The target was a bacterial helix-turn-helix domain-containing protein.

Target sequence: MSQMQHDEDNHTEGLLTPGEVASLFRVDPKTVTRWARAGKLSSIRTLGGHRRYRESEIRAALSEPPTPAPPGD

Starting minibinder sequence: SNLSPKERRREFIRYINAYLFRIVAGDPELREASARDLKKIIEESKSLENAKIMRRSIRAYLAENPEVKELKELLEAAEEAIARVAQ

Modelled complex:
């Protein structure tokens, strides 16, 4: 029995909702908003005023920190 | 489907780094709870690879947050876990 797995495209806008970030850190979404208000995360406002978070920043926080790339790599 | 070894390592890193971010970004209550929980994970580790991963992640967070005493305590715990499991 095959399962249809939703294929996440690398061309997704790269913005996460507060709820998506909260799930990744295993915290309440209000905690994520509090982090943004305190400057611990950068957020972007939509036209409707809702906060979004850059996926690259969140992934960097959750991944092994990249070694600063030396020239040529 | 089963996770590959690389995917399992990546998921473990994400899991550990979620704790570390909560420690550095959280209010005192969240910081204390997260540090306590991560310390237990470190102390209960039976995997040398996982203990070394945790040490590496803690070192990275400590480098960016040298004032956070909980990170120093966690690093000591990770070093002890490595020594214990390596024997």

All structures and binding effects reported here were computed; none was measured.

## Candidate 1: A60G

With A60G, in binder helix 3, predicted affinity stayed about level with the starting design. A60 had rested against target P65, whereas glycine only grazed target P66. The alanine's methyl group apparently contributed little, and the starting design remained the current lead.

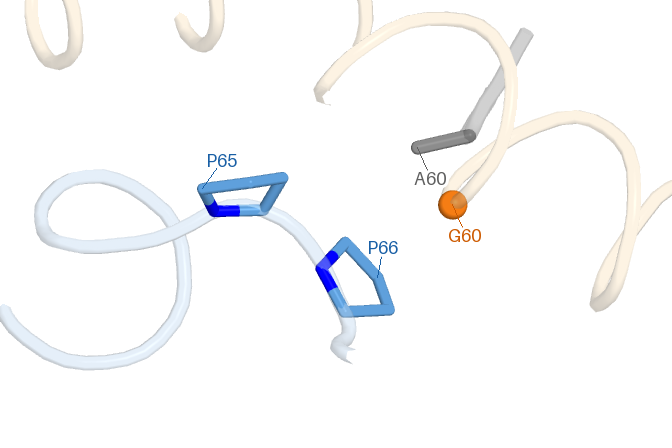
A60G beside target P65 and P66, with the old side chain in gray, the new in orange and target residues in blue. These views use one predicted model apiece and draw its polar contacts as dashes; the discussion ignores those that don't recur across predictions.

## Candidate 2: Y15W and R56K

The predicted binding outcome for Y15W with R56K, against the current lead, was a large loss. Y15 in helix 1 had leaned on target R26, and R56 in helix 3 had formed a salt bridge with target E64. The variant could not be placed reliably and was dropped. Either the bulkier ring or the shorter cation might have been responsible.

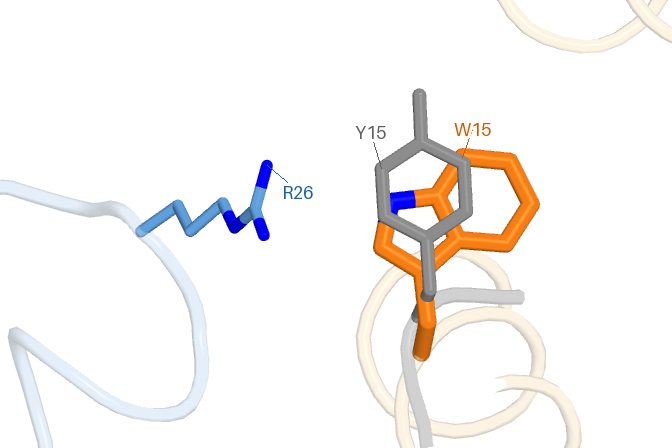
Y15W, overlaid on the earlier design's pose, near target R26.

## Candidate 3: R14H

Adopting R14H, in helix 1, was predicted to weaken binding, so the current lead was kept. R14 had contacted target L62 while lying near the like charge of target R59. Histidine kept the first contact, avoided the charge pairing and hydrogen-bonded to target S63. These seemingly favorable changes did not explain the decline.

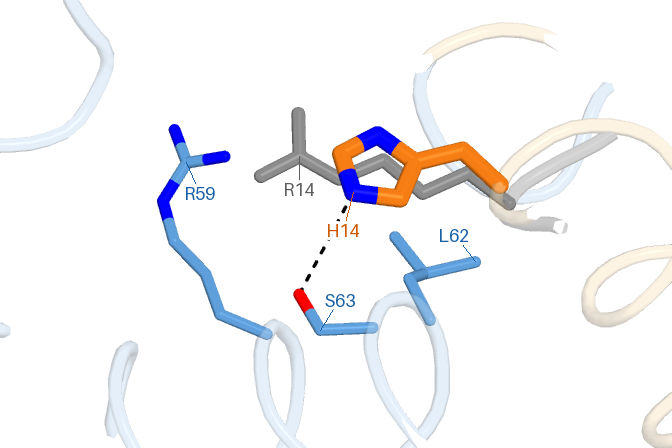
R14H with target R59, L62 and S63.

## Candidate 4: A18K

When A18K was tried in helix 1, modelled binding dropped sharply. The small methyl group of A18 had sat against target F25, and no dependable pose emerged with lysine. A long, charged side chain probably could not be accommodated against that aromatic ring, and alanine was retained.

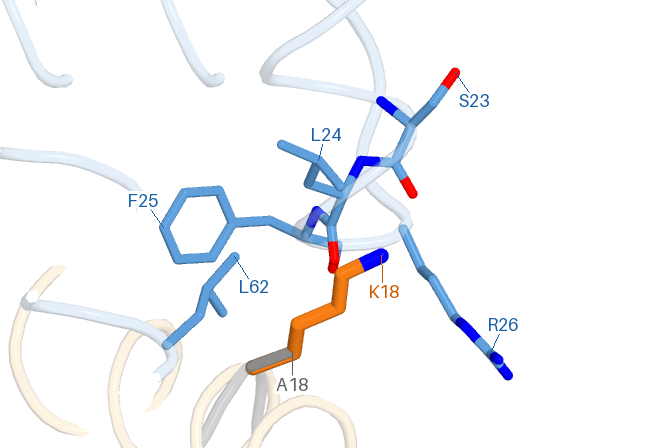
A18K, overlaid on the earlier pose, among target S23, L24, F25, R26 and L62.

## Candidate 5: N17I

For the N17I variant, predicted affinity declined steeply. N17, in helix 1, had lain against target L62 and hydrogen-bonded to the backbone of target L62 and S63. An isoleucine side chain cannot form such bonds, which may explain why the variant's placement was uncertain. The current lead stood.

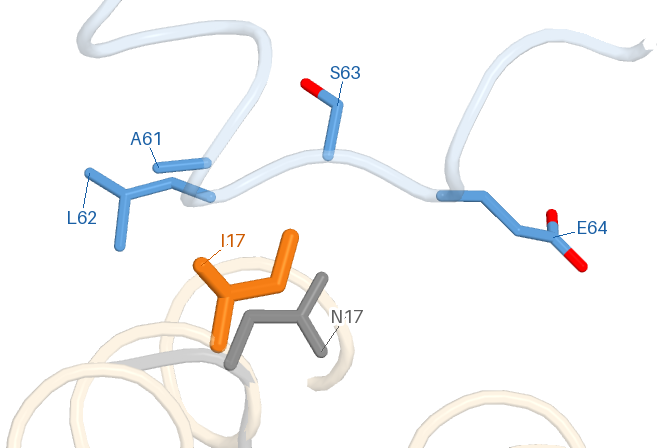
N17I, overlaid on the earlier pose, beside target A61, L62, S63 and E64.

## Candidate 6: I13V and Y61A

I13V and Y61A were considered together, and expected affinity was greatly lowered relative to the current lead. I13 in helix 1 had contacted target S63, while Y61 in helix 3 had hydrogen-bonded to the backbone of target A61. Both substitutions shortened an interface side chain, but their effects could not be separated. The pair gave no trustworthy pose and was discarded.

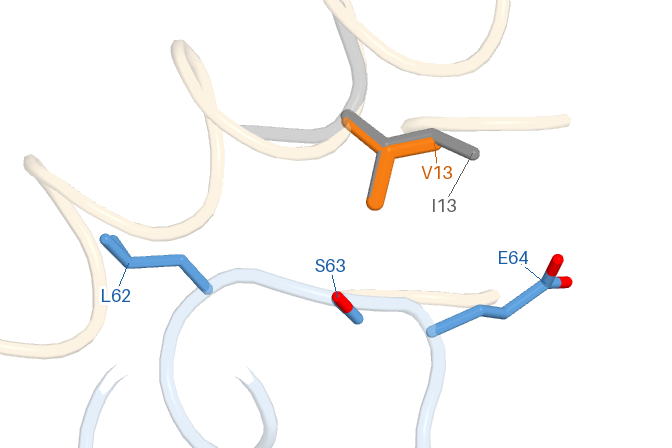
I13V, overlaid on the earlier pose, near target L62, S63 and E64.

## Candidate 7: N17Y

N17Y left predicted affinity much diminished versus the current lead, with no well-defined binding mode, and was not kept. Tyrosine can form hydrogen bonds, but its hydroxyl lies much farther out than the asparagine amide. Together with N17I, this suggested that the target backbone around L62 favored a compact polar partner.

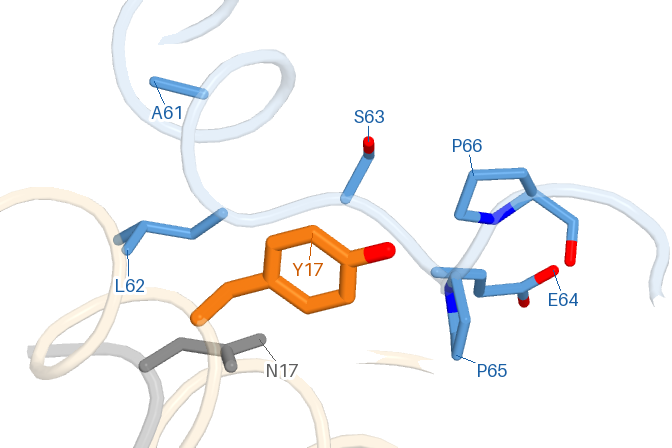
N17Y with target residues A61 through P66.

## Candidate 8: Y15L

The computed binding outcome for Y15L, in helix 1, was a gain. Leucine lay against target R26, as tyrosine had, so an aromatic ring was apparently unnecessary. A smaller aliphatic group may have fitted the arginine's hydrocarbon stem better, although the contacts did not establish this. The variant became the current lead.

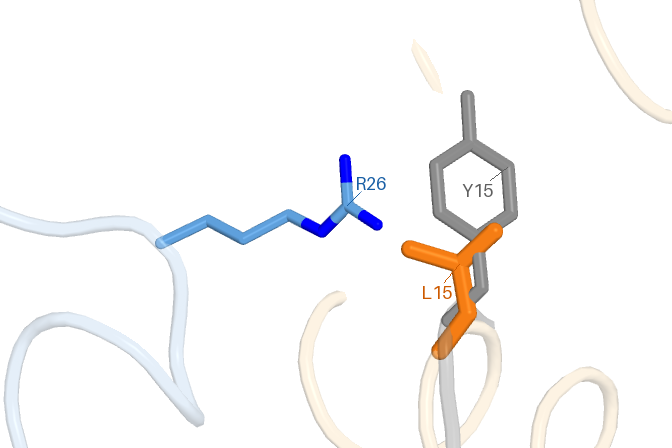
Y15L beside target R26.

## Candidate 9: D27S and R56V

Had D27S and R56V been adopted, predicted binding would have fallen far below that of the current lead. In that lead, loop residue D27 only brushed target R34, and R56 now made just glancing contact with target E64 and P65. The variant had no reliable pose. Each substitution removed a charge complementary to a nearby target residue, but such light contacts did not readily explain so large a loss.

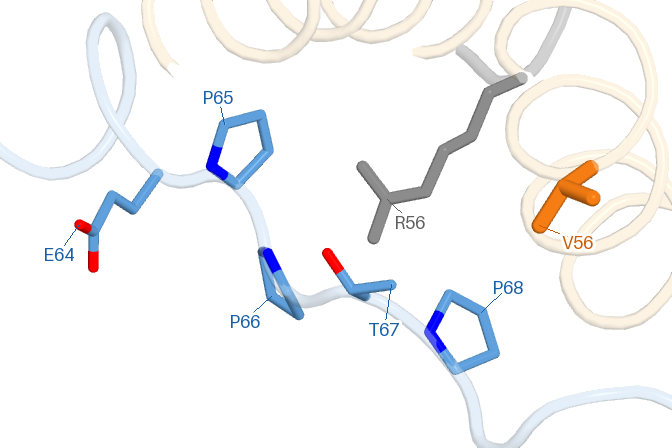
R56V with target E64, P65, P66, T67 and P68.

## Candidate 10: E64A

When E64A was tried in binder helix 3, modelled binding rose. The binder's glutamate had made no consistent contact with the target, whereas alanine settled against target P66. A small nonpolar group plausibly suited the proline ring better than a carboxylate did. E64A joined Y15L in the current lead.

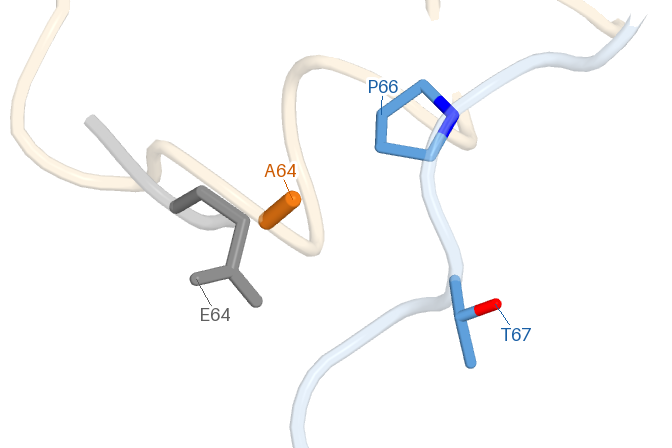
Binder substitution E64A beside target P66 and T67.

## Candidate 11: A18D

For the A18D variant, computed affinity fell heavily, and the current lead was unchanged. No convincing pose was obtained once the methyl group facing target F25 gave way to an acidic side chain. Since lysine had also fared badly, added bulk or the cost of burying either charge seemed the likely cause.

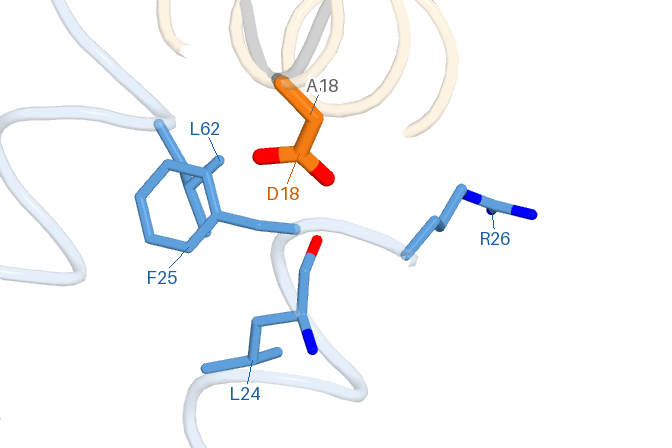
A18D, overlaid on the earlier pose, among target L24, F25, R26 and L62.

## Candidate 12: R22F

R22F, in helix 1, was considered next, and it lowered predicted affinity severely. R22 had hydrogen-bonded to the backbone of target F25 and R26 while lying across target V27 and W35. Phenylalanine offers nonpolar surface but no side-chain donors, so it presumably could not fill both roles. The variant could not be positioned with confidence and was set aside.

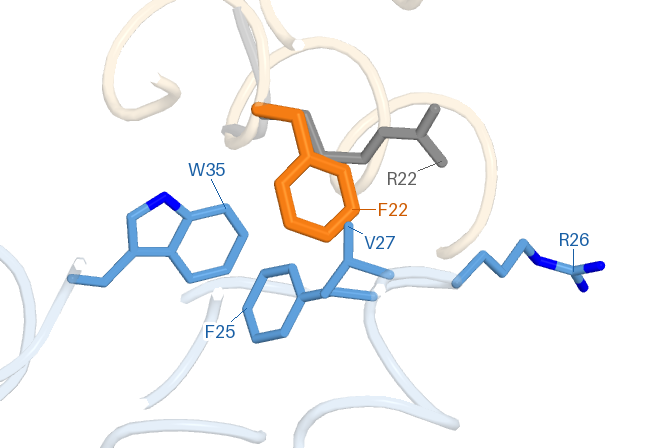
R22F, overlaid on the earlier pose, with target F25, R26, V27 and W35.

## Candidate 13: S57D

S57D, in helix 3, roughly retained the predicted affinity of the current lead. Serine had skimmed target P65, and aspartate made fuller contact with it. A charged group probably gained little from meeting a nonpolar ring, and the substitution was not carried forward.

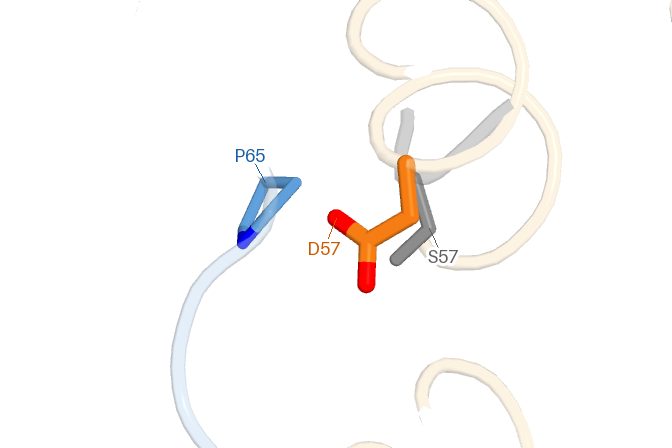
S57D beside target P65.

## Candidate 14: A18S

The modelled binding outcome for A18S was a large loss, and the current lead was kept. Serine gave up the contact with target F25 and scarcely reached target L62. Elsewhere, binder D27 gained a salt bridge with target R34, while binder L30 lost contact with target V27. Because serine is small and neutral, charge alone could not account for the results at position 18. All three replacements were larger and more polar than alanine, which suggested a tight, nonpolar site.

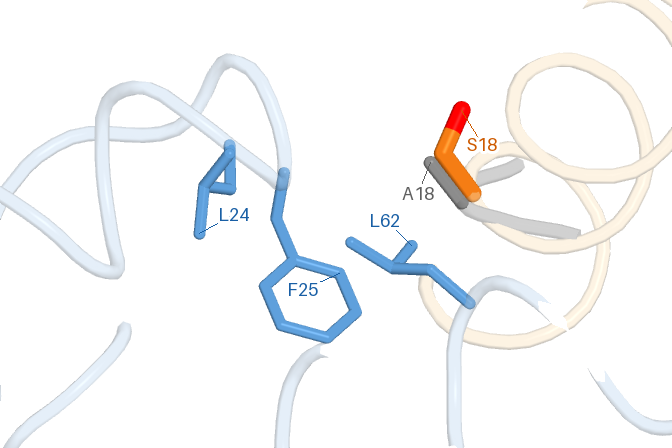
A18S with target L24, F25 and L62.

## Candidate 15: R22A and A60E

Introducing R22A with A60E was predicted to leave the current lead much the better binder, and neither was adopted. R22A removed the side chain that had bonded to the target backbone and covered target V27 and W35, while A60E put a charge where alanine had met target P65. No credible pose resulted. The earlier R22F result made loss of the arginine a plausible cause, but A60E could also have contributed.

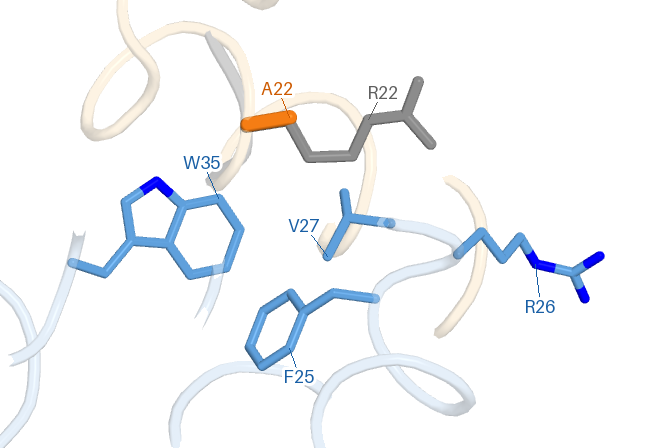
R22A, overlaid on the earlier pose, with target F25, R26, V27 and W35.

## Candidate 16: A60G and E79K

When A60G and E79K were tried together, predicted binding rose, and both entered the current lead. Glycine traded the alanine's packing against target P65 for slight contact with target P65 and P66. Binder position 79, in helix 4, had no persistent target contact before or after its charge reversal. The contacts therefore did not explain the gain. A60G alone had been about neutral, but in an earlier background, so neither substitution could be credited with certainty.

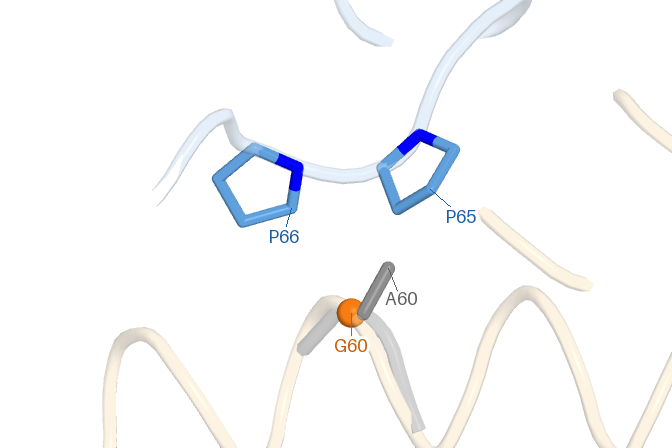
A60G near target P65 and P66.

## The final design and what the predictions favored

The best design carried Y15L, A60G, E64A and E79K. It was predicted to bind far better than the starting design, through a confidently modelled interface.

Final sequence: SNLSPKERRREFIRLINAYLFRIVAGDPELREASARDLKKIIEESKSLENAKIMRRSIRGYLAANPEVKELKELLEAAKEAIARVAQ

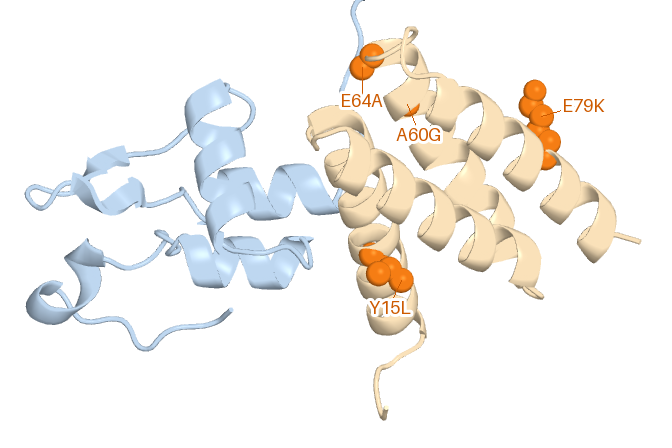
The final complex, with the target in pale blue, the binder in pale orange and side chains that differ from the start as orange spheres.

The predictions favored an interface carried mainly by binder helix 1. Its clearest preferences were a compact amide at N17 to bond with the backbone of target L62, a very small nonpolar side chain at A18 against target F25, and arginine at position 22 to combine backbone hydrogen bonds with packing over target V27 and W35. Leucine was preferred to tyrosine at binder position 15, and arginine to histidine at position 14. Binder F21 lay against target F25, W35, K40 and L41, with binder A25 and L30 extending the nonpolar contact, although these three were never varied.

Along binder helix 3, the predictions favored uncharged surface facing target P65 and P66, supplied by Y61 and A64, while tolerating aspartate at position 57 and glycine at position 60. They disfavored bulky replacements for binder N17, larger or more polar residues at A18, and an aromatic ring in place of R22. Substitutions at binder I13, D27, R56 and Y61 also warranted caution, though their predicted losses arose only in pairs.